Biochemist: The target is the transcriptional regulator TetR C-terminal Firmicutes type domain-containing protein from Dubosiella newyorkensis.

Target sequence: MESMMTYESNQKMIAKMTELYGLDTENCKDILMRSCLFLLGIGTMICENHFSYTDEQISQMMKQTVADLVQGAKRRSI

Starting nanobody, numbered sequentially along its chain: DVQLVESGGGLVQPGGSLRLSCAASESIDDILALAWYRQGPGEQRELVAVITFFDQTAYADSVKGRFTISRDNAKNMVYLLMSNLRPEDTAVYYCNRFLGSPWGQGTQVTVSS

Structure prediction before any mutation:
């Protein structure tokens, strides 16, 4: 999955996420990957003209998605 | 907020190539997705390409196989390599965080004989 070029960026992002959310590194890695896949899905749908949501609606969807992922991870870590 | 400045546009003949550059004012290491957009005369701005934190990409059908988005985190740069350019690619090109604002001034690409 990770290349030498992305390893240091992953470490910086994961460290920020563990501090912000109070989650372990494995949960934060999972959230990061799922967040990126969600964004890629949105981008692909827009590129194929299959997406009618406004930028504000998409932003709200993204915020809610990340919040749900964090909340689920916190419940699993108890 | 990161500021993104586009450059590299110009006048090119059909079939030609250009590489657009986008310089960031701050580190782009932790930005989840970056994108190129374009806006032709009298048209709405459209998404051309997106690249994620993990270098996954998606492209508009009109540019697939001709355009390549890339990022260089060490240089805080995003690129759009455009090949086999066509008159319909004529537009102002913008770089931004995917779904982000505000917009820069863009860089003009004109494909004309």
């Amino acid at each position: 999955m990770e290349s030498m070029m992305t390893y240091e960026s992953n470490q910086k992002m994961i460290a920020k996420m563990t501090e912000l959310y109070g989650l372990d590194t494995e949960n934060c890695k999972d959230i990061l990957m799922r967040s990126c896949l969600f964004l890629l899905g949105i981008g692909t749908m827009i590129c194929e003209n299959h997406f009618s949501y406004t930028d504000e609606q998409i932003s709200q969807m993204m915020k809610q998605t990340v919040a749900d992922l964090v909340q689920g991870a916190k419940r699993r870590s108890i | 907020d990161v500021q993104l400045v586009e450059s590299g546009g110009g006048l090119v003949q059909p079939g030609g190539s250009l590489r657009l550059s986008c310089a960031a004012s701050e580190s782009i290491d932790d930005i989840l997705a970056l994108a190129w957009y374009r806006q032709g005369p009298g048209e709405q701005r459209e998404l051309v390409a997106v690249i994620t934190f993990f270098d996954q990409t998606a492209y508009a059908d009109s540019v697939k196989g001709r355009f390549t988005i890339s990022r260089d985190n060490a240089k805080n740069m995003v690129y759009l390599l455009m090949s086999n350019l066509r008159p319909e690619d004529t537009a102002v090109y913008y770089c931004n965080r995917f779904l982000g604002s505000p917009w820069g001034q863009g860089t003009q690409v004109t494909v004309s004989s």

Structural biologist: All structures and binding effects here are computed predictions, untested by experiment.

Biochemist: What does L32F+T52I do, in the binder's CDR1 and CDR2?

Structural biologist: Computed binding goes down sharply. Binder L32 and T52 originally rest against target L39 and L40, respectively. The variant cannot be placed reliably, so crowding by the larger side chains is only a guess.

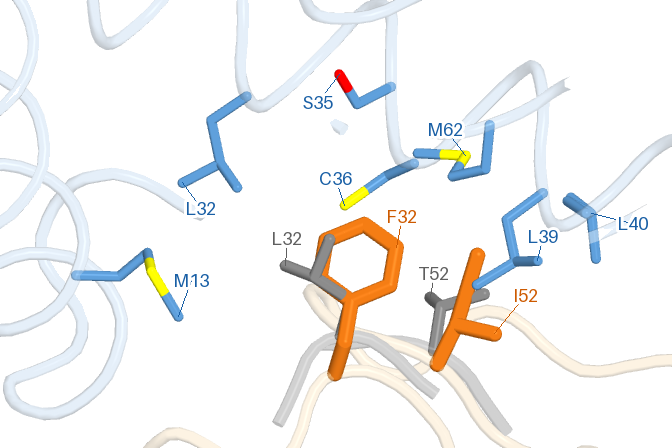
L32F+T52I near target L39 and L40, with old side chains gray, new ones orange and target residues blue. Only one of the repeated predictions is pictured each time, with dashes for its possible hydrogen bonds; the text goes by what most predictions agree on, which may be fewer bonds.

Biochemist: And D29Q+A33W in CDR1, together with L99F in CDR3?

Structural biologist: That is expected to reduce affinity. W33 reaches target L39 and G43, and F99 moves from target I58 to S59 and M62. However, binder positions 29 and 30 lose their salt bridges to target K12 and K16, which may outweigh the new packing.

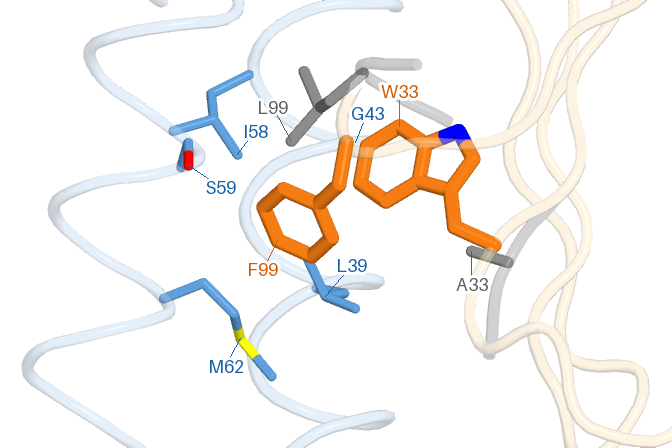
A33W+L99F near target L39, G43, S59 and M62, with the old binder overlaid on the new pose.

Biochemist: What about F54D in CDR2?

Structural biologist: Computed binding drops steeply. F54 sits against target L32, M33 and C36, and with aspartate no dependable arrangement emerges. This nonpolar patch probably cannot compensate for burying a charge.

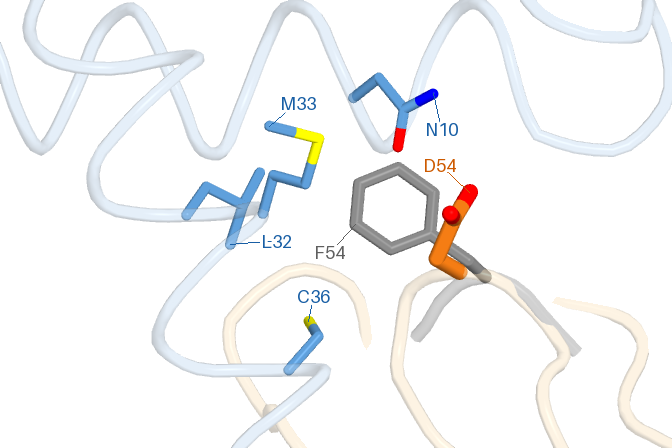
F54D beside target L32, M33 and C36.

Biochemist: How does F54L+D55G+Q56M fare in the same loop?

Structural biologist: Computed binding goes up, making this the current lead. L54 keeps the phenylalanine's partners, while binder position 55 has no lasting contact either way. Where glutamine met only target L40, M56 also covers M33, C36 and L37. That wider hydrophobic contact plausibly helps, though the three substitutions are not separated.

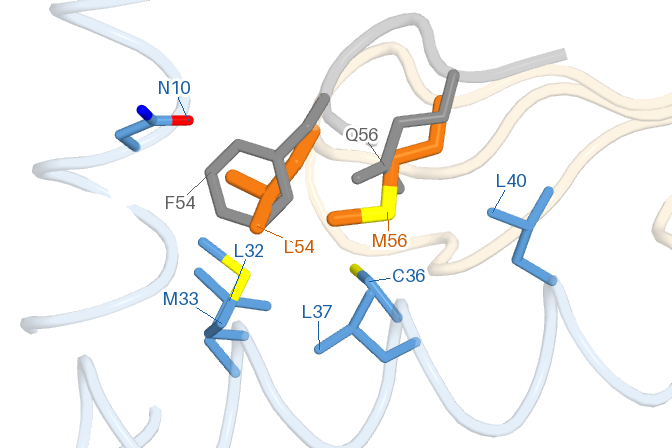
F54L+Q56M with target L32, M33, C36, L37 and L40.

Biochemist: What happens with D30W+T52S+F53M, across CDR1 and CDR2?

Structural biologist: It is expected to reduce affinity greatly. W30 lies against target K12, M13 and K16 but cannot form the salt bridge to K16. S52 loses target L40, and M53 loses target S9 and N10. Any of these losses could matter.

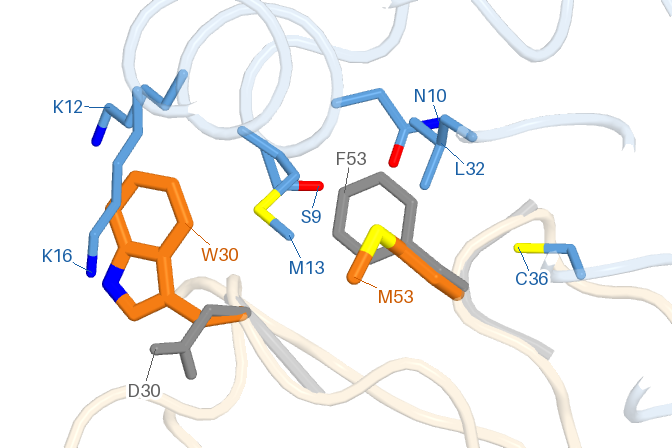
D30W+F53M near target S9, N10, K12, M13 and K16.

Biochemist: And F53W+L54F+A58K, all in CDR2?

Structural biologist: Computed binding falls far below the current lead's. W53 trades target S9 for C36, F54 keeps the same patch, and K58 still meets target T44. Binder M56 loses target C36, perhaps through crowding by the aromatics, but the contacts hardly explain so large a drop.

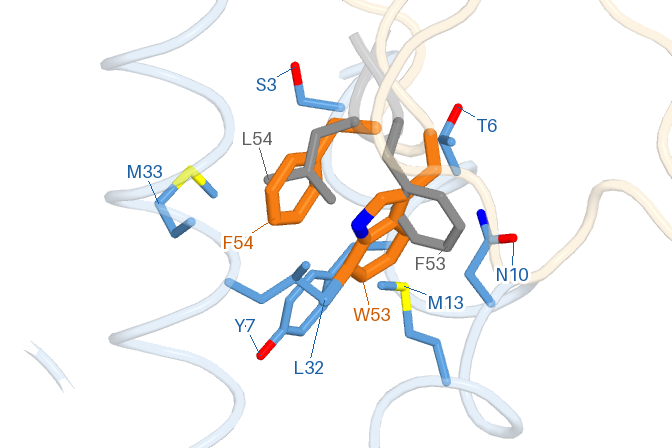
F53W+L54F beside target N10, M13, L32 and M33.

Biochemist: What does F53A+L99W give?

Structural biologist: The pair is expected to enhance affinity and joins the current lead. In CDR2, A53 gives up the ring's packing but makes a backbone hydrogen bond to target N10. In CDR3, W99 keeps target I58 and adds L39 and S59, while binder F98 also gains I58. Either the hydrogen bond or the broad indole could be responsible.

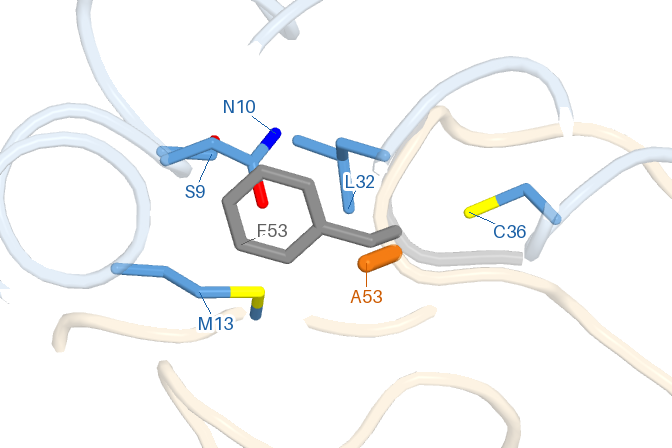
F53A near target S9, N10, M13 and L32.

Biochemist: How about the binder's L32F alone?

Structural biologist: Computed binding goes down. The ring keeps target M13 and adds M17, L32, S35 and M62, but leaves L39. More contacts need not mean a better fit, and leucine's shape may simply suit this spot better.

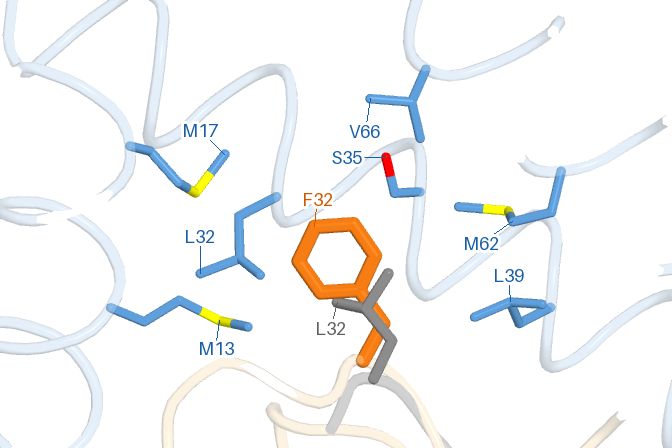
Binder L32F among target M13, M17, S35, L39 and M62.

Biochemist: What of D30S+A33V+W99L?

Structural biologist: A large reduction in affinity is expected. S30 loses the salt bridge to target K16, while V33 stays on target L39. L99 touches target D55 and I58 but relinquishes L39 and S59. The missing charge and smaller CDR3 side chain are both plausible causes.

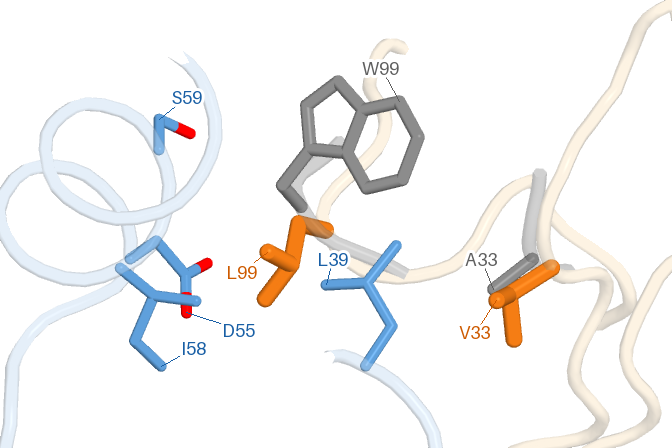
A33V+W99L with target L39, D55, I58 and S59.

Biochemist: And L54V+Y59Q in CDR2, together with S101R in CDR3?

Structural biologist: Computed binding declines, although R101 forms a salt bridge with target D55. Binder V54 and M56 both lose target M33, and A53 loses its hydrogen bond. Binder position 59 only grazes target C47 either way. The shorter, branched valine may unsettle CDR2.

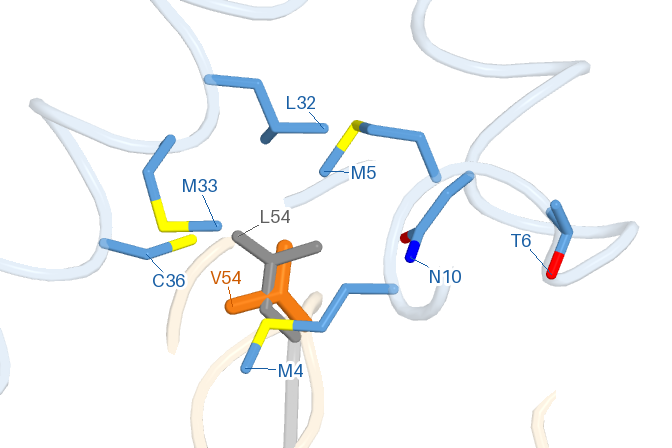
L54V near target M4, L32, M33 and C36.

Biochemist: What does F98L do in CDR3?

Structural biologist: Computed binding is essentially unchanged, and the current lead keeps F98. Leucine retains target L39 and G43 while losing I42, I46 and I58, and binder K64 gains a salt bridge to target E48. The retained contacts may be the important ones, or the bridge may compensate.

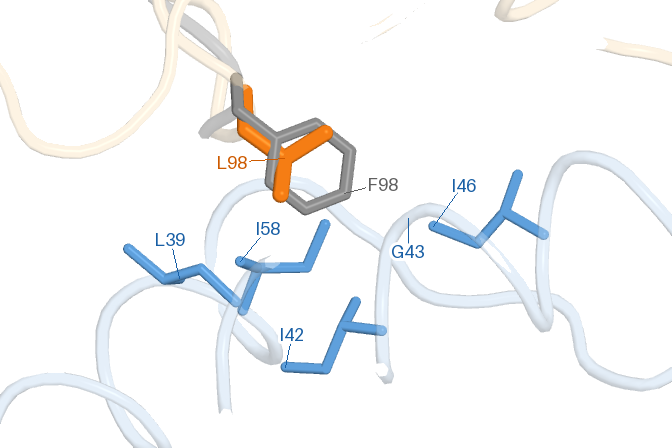
F98L against target L39, I42, G43, I46 and I58.

Biochemist: How does D30A+V50T+G55M compare?

Structural biologist: It is expected to reduce affinity substantially. In CDR2, T50 loses a glancing contact with target G43, and M55 picks up target Y7. A30 cannot pair with target K16, which again suggests that this salt bridge matters, without isolating it.

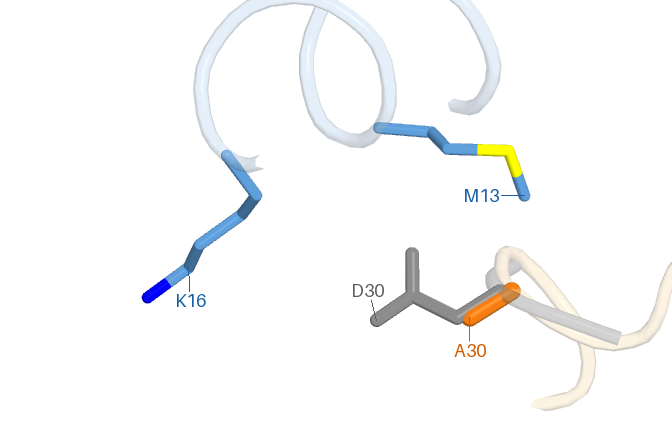
D30A beside target M13 and K16.

Biochemist: And the binder's L32F+G100P?

Structural biologist: Computed binding goes down. F32 again exchanges target L39 for other neighbors, while P100 in CDR3 settles against target D55. Since L32F alone also lowers the prediction, the ring is the likelier cause.

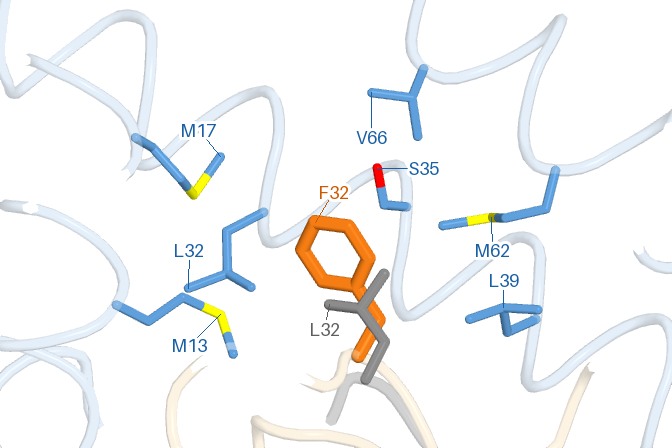
Binder L32F with target M13, M17, L32, L39 and M62.

Biochemist: What about S101G in CDR3?

Structural biologist: This substitution is expected to enhance affinity, and the current lead takes it on. Serine only brushes target D55, and glycine has no consistent partner, so contacts do not explain the gain. Glycine might let the loop adopt a more favorable backbone shape.

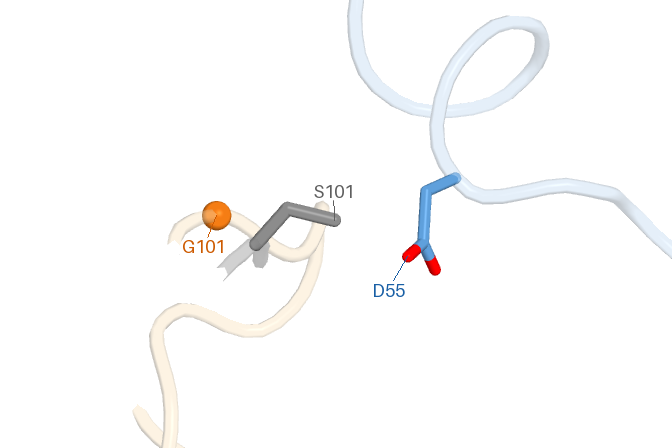
S101G near target D55.

Biochemist: What follows from M56I in CDR2?

Structural biologist: Computed binding decreases. Isoleucine keeps only target L40, losing M33, C36 and L37. Both side chains are hydrophobic, so methionine's flexible reach is probably what this patch rewards.

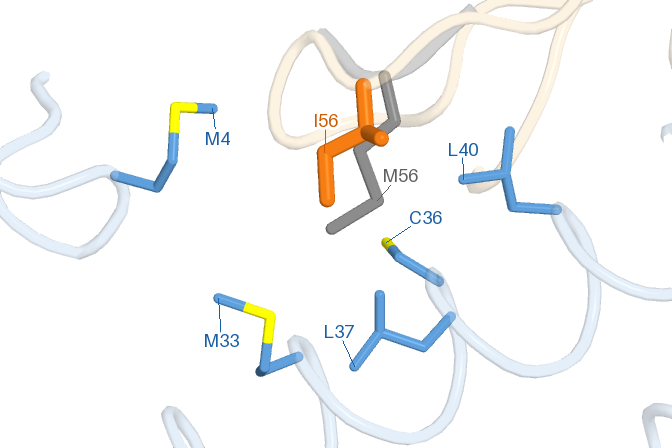
M56I with target M33, C36, L37 and L40.

Biochemist: And F98S?

Structural biologist: Computed binding goes down a long way. Serine maintains none of the ring's contacts with target L39, I42, G43, I46 and I58. Given that leucine is tolerated, this position seems to need hydrophobic bulk, though not necessarily a ring.

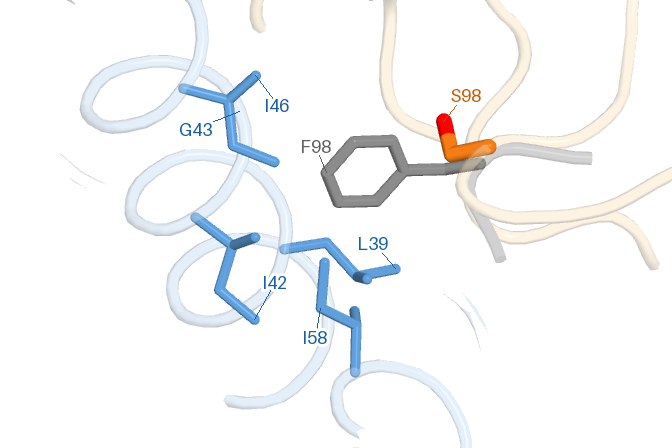
F98S beside target L39, I42, G43, I46 and I58.

Biochemist: How does T52F+W99H turn out?

Structural biologist: It is expected to reduce affinity markedly. F52 extends from target C36 to L39 and L40, but binder A33 loses target L39 and binder M56 loses target M33, suggesting that the ring displaces its neighbors. The smaller, more polar H99 keeps target I58 but loses S59 and M62. Either substitution could contribute.

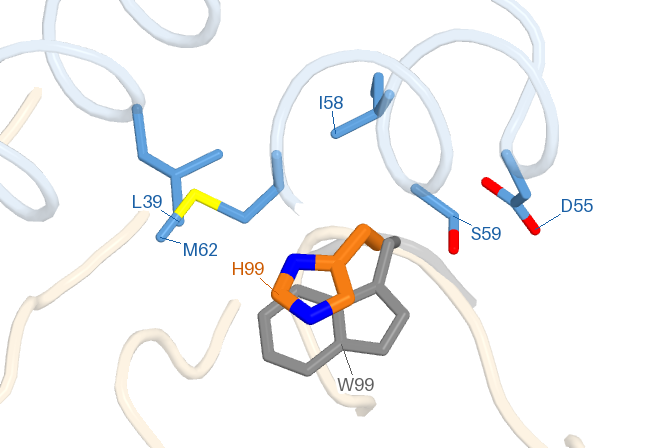
W99H near target I58, S59 and M62.

Biochemist: Which design comes out best overall?

Structural biologist: The one carrying F53A+F54L+D55G+Q56M+L99W+S101G, whose computed binding is far above the starting nanobody's.

Its sequence: DVQLVESGGGLVQPGGSLRLSCAASESIDDILALAWYRQGPGEQRELVAVITALGMTAYADSVKGRFTISRDNAKNMVYLLMSNLRPEDTAVYYCNRFWGGPWGQGTQVTVSS

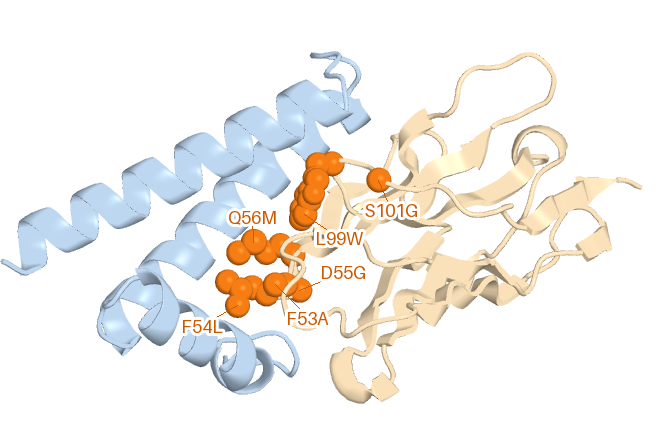
The final complex, with the target pale blue, the binder pale orange and the substituted side chains as orange spheres.

Biochemist: What does this target want from a binder?

Structural biologist: The predictions favor well-fitted hydrophobic side chains on its helices. In CDR2, nonpolar L54 and long, flexible M56 together cover target L32, M33, C36, L37 and L40. In CDR3, phenylalanine or leucine at 98 covers target L39 and G43, while the large W99 spans target I58, S59 and M62. In CDR1, leucine at 32 fits against target M13 and L39.

They also favor keeping binder D29 and D30 opposite target K12 and K16, threonine at 52, and a small A53 with its backbone bond to target N10. Support for these, as for W99, comes only from combined substitutions. Glycine at binder position 101 helps on its own.

On the binder, they argue against aspartate at 54, a shorter branched side chain at 56, a small polar one at 98, phenylalanine at 32 and, less certainly, extra bulk at 52 or 53.